# Fitting a nanobody to the helical face of an Hpt domain

How does a binder cover a greasy surface without stranding the polar groups scattered through it? That was the problem posed by a largely helical site on an Hpt domain-containing protein from Chitinibacteraceae. Leucines and alanines lay beside glutamines, lysines and glutamates, and a polar group that loses its water generally needs a new partner.

The target sequence: MGVEQDALRPALLDAELASVERALTEVRMQIGMDLRAELLGAFLPLLQETMQRLPVALAAGEAEQAVRYAHKLKGAALQLGAGQLADGCRQIEAAARGGLLDTAAAALPRVLQLGHGLLSRLKSQ

The starting nanobody: QVQLVESGGGLVQAGDSLRLSCAASGLTDGLEFMGWFRQAPGREREFVASINDSGFTIYGTDSVKGRFAISRDNAKNTMYLQMNSLKPEDTAVYYCAAARELRSLLDYDYWGQGTQVTVSS

Predicted starting complex, target first:
Amino acid sequence: MGVEQDALRPALLDAELASVERALTEVRMQIGMDLRAELLGAFLPLLQETMQRLPVALAAGEAEQAVRYAHKLKGAALQLGAGQLADGCRQIEAAARGGLLDTAAAALPRVLQLGHGLLSRLKSQ
Amino acid sequence: QVQLVESGGGLVQAGDSLRLSCAASGLTDGLEFMGWFRQAPGREREFVASINDSGFTIYGTDSVKGRFAISRDNAKNTMYLQMNSLKPEDTAVYYCAAARELRSLLDYDYWGQGTQVTVSS
């Protein structure tokens, strides 16, 4: 059970990156504009800040701040086509709005794994 | 179920500024994503800028990024496009778009009827 989920972590990141690349290709095909630099230039600083600050807000019990960070990253992730990252952010946002900080913290590892992986892969391009 | 009404277009001279507004009405709860598009005669519709309810912004080109600023007042369900240093090539019909959920940057559920911006040299 847990071994199968752990063995799939690299495949999850690869699938997420592929989803981002498909979203960028769709924009280029539909309007003839390559928005890669604009999207990544806006997204990567937000992702980096959120990866640094969301864990701190959760650990400090700052539910309103955790909601703001998770909501903001969720919205940007959807615009970039990072659906799995957005789903993880949605889970943290919902739990924190309900005051369920242990539940929010339980969802954090997946968001951090996807977020750090995307940072590493998209910065090297 | 959501209506978008653009305003603020008109005829101006090169170098002038205009501020476009897009007011959303109806069932606006969860209207998280908004954006501006434009279409000049004989050309394909062009992405201008987008903004979400957290203020995350994306601009379509470097030239637009330097002269245009998108903003949003969530309490009023209104989005703005401040256009400075206008050039004749900015002449187009400008469309407001909005969505509760996005599958991609260009996939909006609701569209306004457009407002004409004409920039004469």

All structures and outcomes here were computed, and none was tested at the bench. Residues were numbered sequentially along each chain, without an antibody scheme.

At the outset, the binder's CDR1 lay near target His71 and Gly75, CDR2 reached Phe43 and Gln79, CDR3 covered Val27 and Ile31, and the framework met Met33 and Leu35. In each round, a script mutated the best design so far, and the result was compared with that design.

## F56P + S104P

The double mutation F56P + S104P underperformed badly in silico. Binder Phe56, in CDR2, had rested against target Ala42, Phe43, Leu46, Ala76 and Gln79, while Ser104, in CDR3, only grazed target Glu26. Afterward, the binder could not be placed reliably. Losing the ring or constraining either loop with proline might have been responsible.

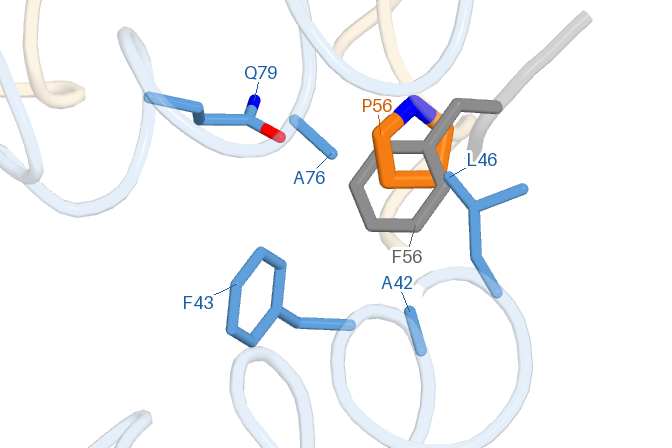
F56P near target Ala42, Phe43, Leu46, Ala76 and Gln79, with the old side chain gray, the new one orange and target residues blue. Dashes in these pictures mark polar contacts in a single prediction; the text follows the consensus of the predictions, so the two can differ.

## S54Q + L102N

S54Q + L102N was predicted to be very harmful. In CDR2, Gln54 kept serine's contact with target Lys72 and added His71. In CDR3, Leu102 had brushed target Leu78 and Gln79, whereas asparagine brushed only Leu78. Binder Ser50 also lost its hydrogen bond to target Gln79, a plausible cost that could not be assigned to either mutation alone.

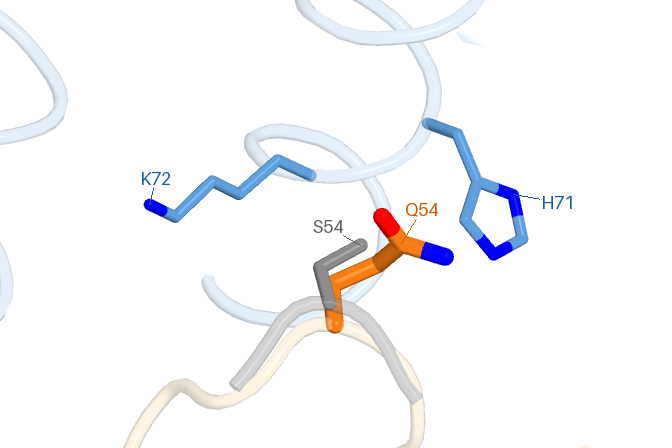
S54Q beside target His71 and Lys72.

## S104N

S104N outperformed the starting design in silico and was carried forward. Where serine had hardly reached target Glu26, asparagine formed a hydrogen bond with it. The longer side chain probably brought a donor within range of the carboxylate.

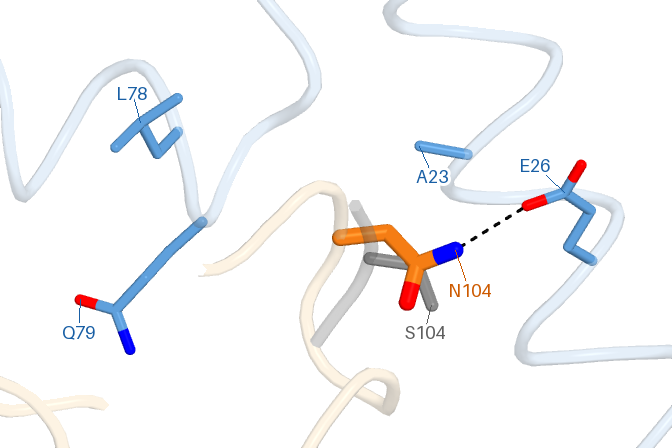
S104N among target Ala23, Glu26, Leu78 and Gln79.

## D53R

With D53R, the design fell far behind in silico. Binder Asp53, in CDR2, had both leaned on target His71 and hydrogen-bonded to it; with arginine, no trustworthy arrangement of the complex emerged. A long cation was presumably a poor substitute for a short acid, particularly near the target's lysines.

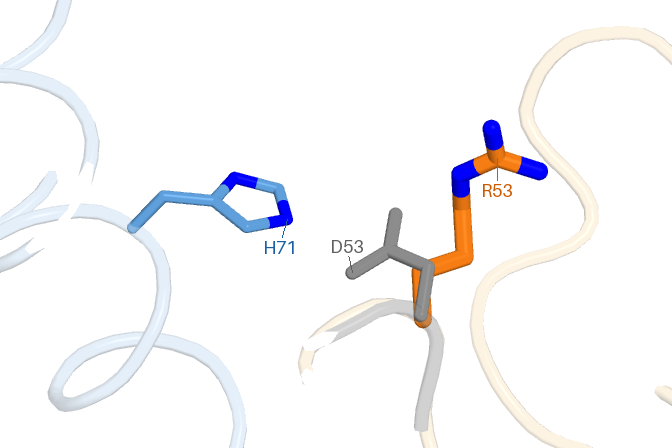
D53R next to target His71.

## S54G

For S54G, the prediction was one of serious harm. Binder Ser54 had sat against target Lys72, and glycine left only faint contact with Lys72 and His71. Removing the side chain may have sacrificed a small supporting surface while making CDR2 more flexible.

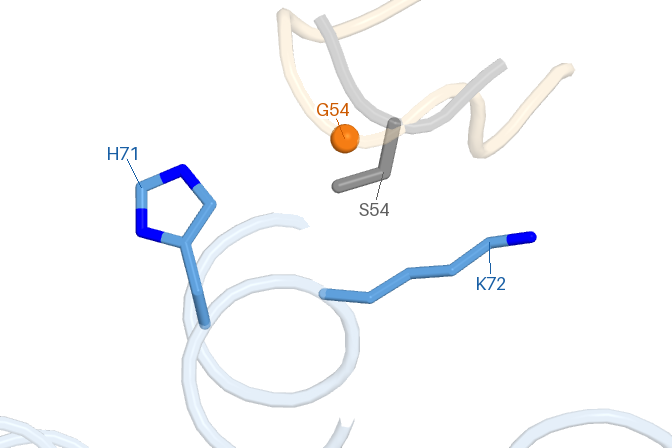
S54G with target His71 and Lys72.

## N104L

N104L underperformed by a wide margin in silico. Leucine could not keep the hydrogen bond to target Glu26, and merely skimmed that residue and Gln30. Binder Leu105 took over from Leu106 against target Val27, while target Gln79 lost its hydrogen bond from binder Ser50 and its packing with Ile58. Since leucine and asparagine have similar shapes, polarity seemed to be what mattered here.

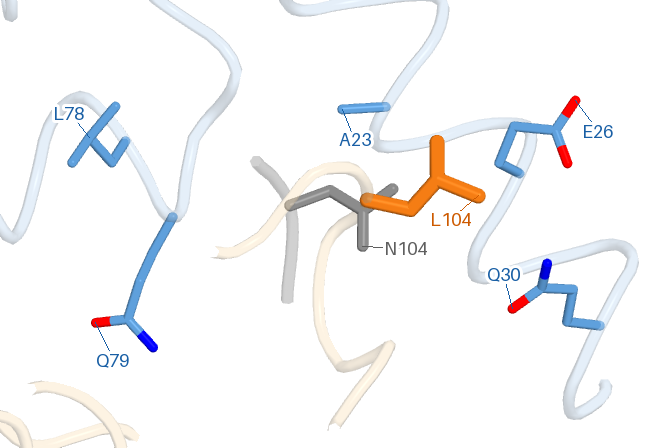
N104L among target Ala23, Glu26, Gln30, Leu78 and Gln79.

## L105E

One residue along CDR3, L105E was predicted to be severely harmful. Leucine had made only light contact with target Val27, Leu35 and Gln79, yet the glutamate variant had no dependable binding geometry. Even a loosely packed position can be too oily for a charge, which was a likely explanation here.

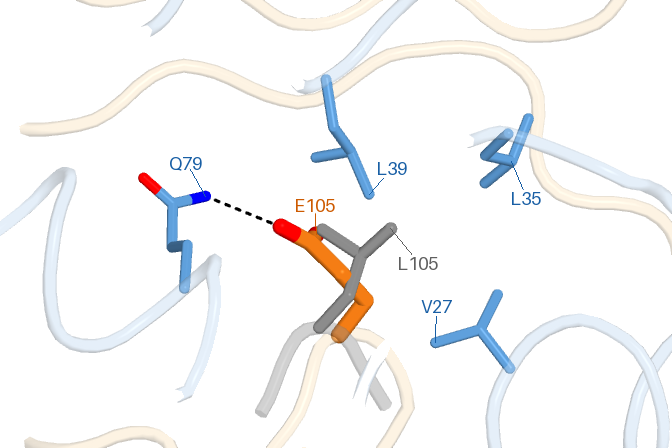
L105E near target Val27, Leu35, Leu39 and Gln79.

## F56W + L102E

F56W + L102E greatly underperformed the best design so far in silico, although the local contacts looked attractive. Binder Trp56 retained phenylalanine's packing on target Ala42, Phe43, Leu46 and Ala76, added Gln79, and hydrogen-bonded to the Ala42 backbone. Binder Glu102 traded leucine's contact with target Gln79 for Leu78 and salt bridges to Lys74 and Arg90.

Elsewhere, however, binder Phe33 came off target Leu78, binder Glu46 came off target Met33, and binder Ser50 lost its bond to Gln79. Accommodating one or both newcomers may have disturbed the wider interface.

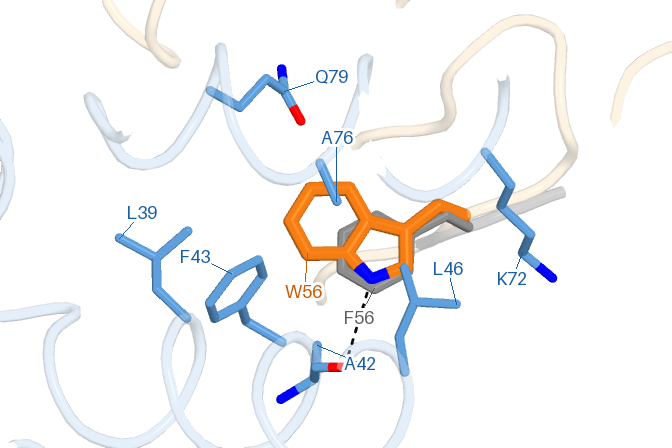
F56W among target Leu39, Ala42, Phe43, Leu46, Lys72, Ala76 and Gln79.

## S50M

S50M proved very harmful in the prediction. Binder Ser50, in CDR2, had hydrogen-bonded to target Gln79, and with methionine the binder found no convincing placement. A longer, nonpolar side chain probably crowded the glutamine while depriving it of a partner.

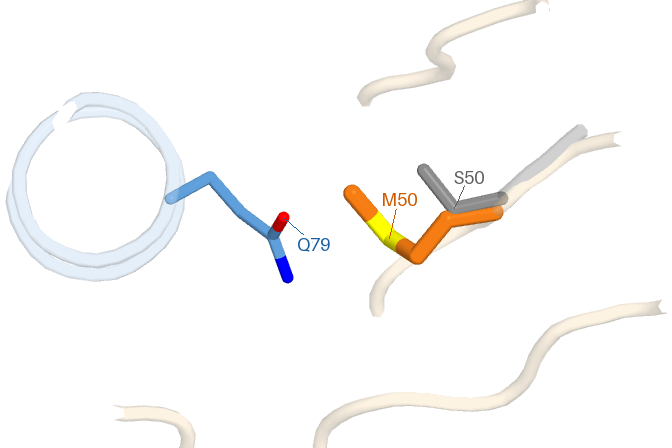
S50M beside target Gln79.

## N52D + E101D

N52D + E101D was predicted to be helpful, and both mutations were kept. In CDR2, Asp52 stayed in glancing contact with target Gly75, Ala76 and Gln79, dropping asparagine's light touch on Lys72. In CDR3, Glu101 had lacked a consistent partner, and aspartate just reached target Leu78 and Arg90. These faint contacts did not explain the gain, and neither mutation was tested alone.

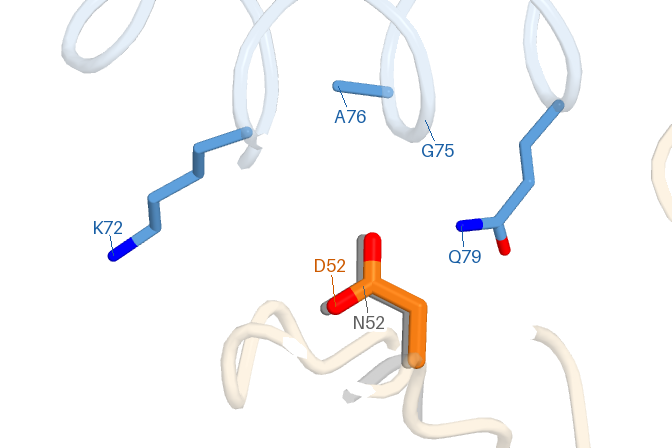
N52D near target Lys72, Gly75, Ala76 and Gln79.

## L106V

L106V outperformed its parent in silico and became the best design so far. Valine covered the same target residues as leucine: Val27, Gln30 and Ile31. New packing appeared elsewhere, with binder Phe56, Asn104 and Leu105 meeting target Lys72, Val27 and Leu35, respectively, although binder Ile58 left target Gln79. The shorter hydrophobe may have let CDR3 settle closer.

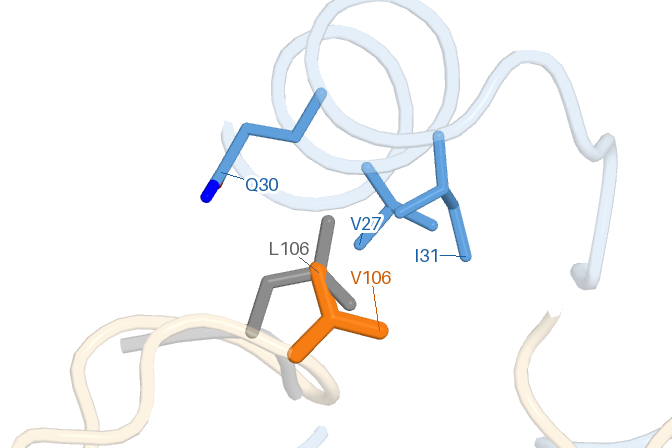
L106V against target Val27, Gln30 and Ile31.

## I58S

I58S was predicted to do substantial harm. Binder Ile58, in CDR2, had lain across target Glu38 and Leu39, and the serine variant could not be positioned with confidence. A small hydroxyl side chain presumably could not replace that nonpolar cover.

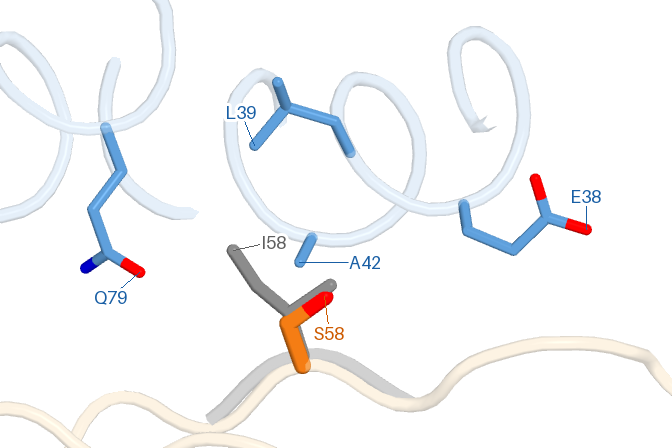
I58S, with the variant laid onto the earlier design's pose, near target Glu38, Leu39, Ala42 and Gln79.

## T57A

T57A was predicted to be harmless but brought no gain, so threonine stayed. Either residue at this CDR2 position only grazed target Ala42, suggesting that the side chain contributed little. Neighboring binder Phe56 lost its contact with target Phe43 at no evident cost.

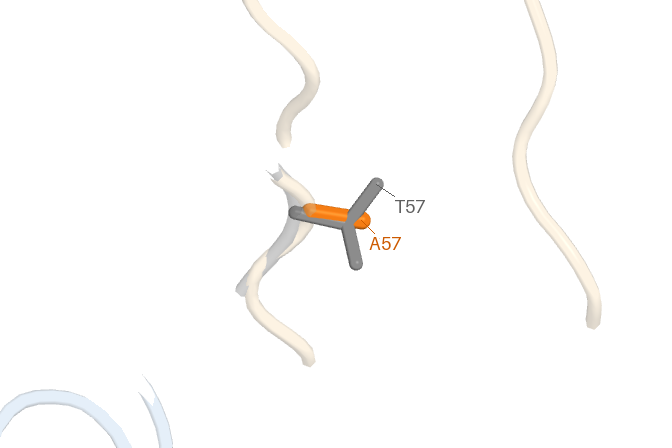
T57A, with no target residue close enough to be drawn.

## D107N

D107N performed about level with the best design so far in silico and was not adopted. Acid and amide alike made marginal contact with target Gln30, though binder Val106 slipped off target Ile31. The charge at this CDR3 position appeared dispensable.

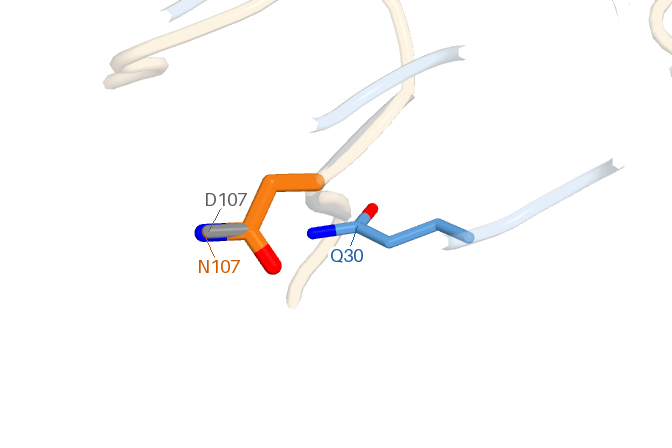
D107N near target Gln30.

## E32Q

E32Q made little predicted difference, and glutamate was retained. In CDR1, Glu32 had formed a salt bridge with target Lys74, whereas glutamine only brushed His71, Lys74 and Gly75. Perhaps that bridge earned little more than it cost to pull the charges from water.

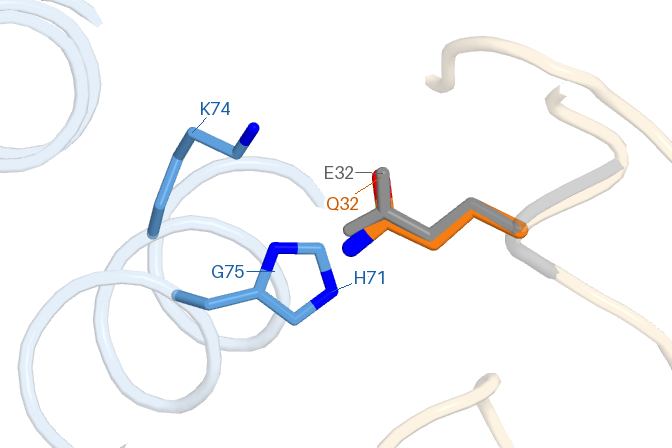
E32Q with target His71, Lys74 and Gly75.

## S50N

S50N came out neutral in silico and was set aside. Asparagine preserved serine's hydrogen bond to target Gln79, although binder Phe56 and Leu105 lost packing on target Phe43 and Gln79, respectively. Taken with the methionine result, this suggested a need for a compact polar residue.

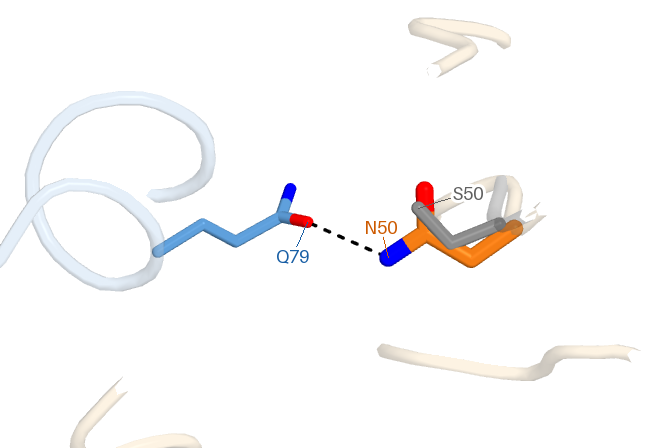
S50N next to target Gln79.

## F56Y

F56Y was predicted to be harmless, with no advantage, so phenylalanine remained. Tyrosine kept the contacts with target Ala42, Phe43, Leu46, Lys72 and Ala76 and added a hydrogen bond to the Phe43 backbone, while binder Leu105 gained target Leu39. The shared ring probably did most of the work.

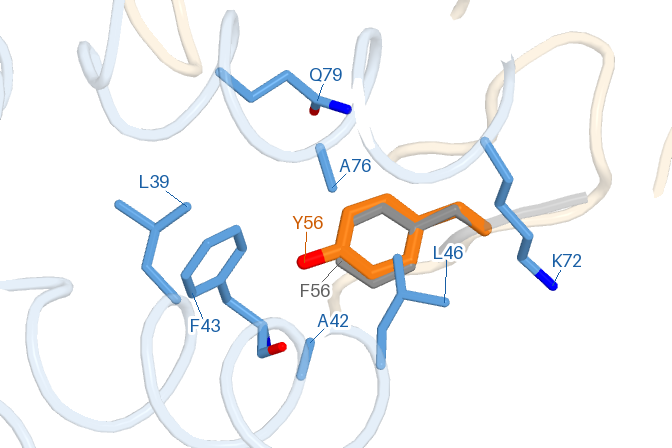
F56Y among target Leu39, Ala42, Phe43, Leu46, Lys72, Ala76 and Gln79.

## N52D + E101D + S104N + L106V

The best design overall carried N52D + E101D + S104N + L106V. It far outperformed the starting nanobody in silico, and its interface was predicted with confidence.

Its sequence: QVQLVESGGGLVQAGDSLRLSCAASGLTDGLEFMGWFRQAPGREREFVASIDDSGFTIYGTDSVKGRFAISRDNAKNTMYLQMNSLKPEDTAVYYCAAARDLRNLVDYDYWGQGTQVTVSS

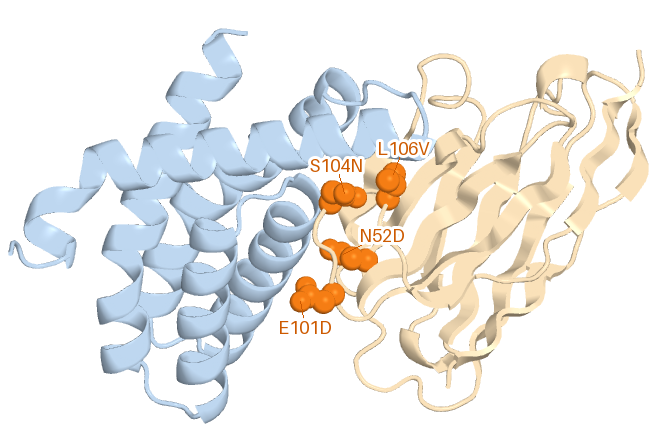
The whole final complex, with the target pale blue, the binder pale orange and side chains that differ from the start as orange spheres.

So what did this target want from a binder? For nonpolar cover, the predictions favored phenylalanine or tyrosine at binder position 56, over target Ala42, Phe43, Leu46 and Ala76. They also favored aliphatic side chains: Ile58 on target Leu39, Leu105 on target Leu35, and valine over leucine at 106, on target Val27 and Ile31. Binder Phe33, Glu46 and Phe47 supplied further packing but were never varied, and Leu102 was changed only in pairs.

For the polar groups, the predictions favored compact partners: serine or asparagine at binder position 50 for target Gln79, Asp53 for target His71, Ser54 against target Lys72, and Asn104 for target Glu26. Aspartates at 52 and 101 were favored when introduced together.

They argued against methionine at 50, arginine at 53, glycine at 54, serine at 58, leucine at 104 and glutamate at 105, and against counting an extra hydrogen bond or salt bridge as progress before checking the rest of the interface.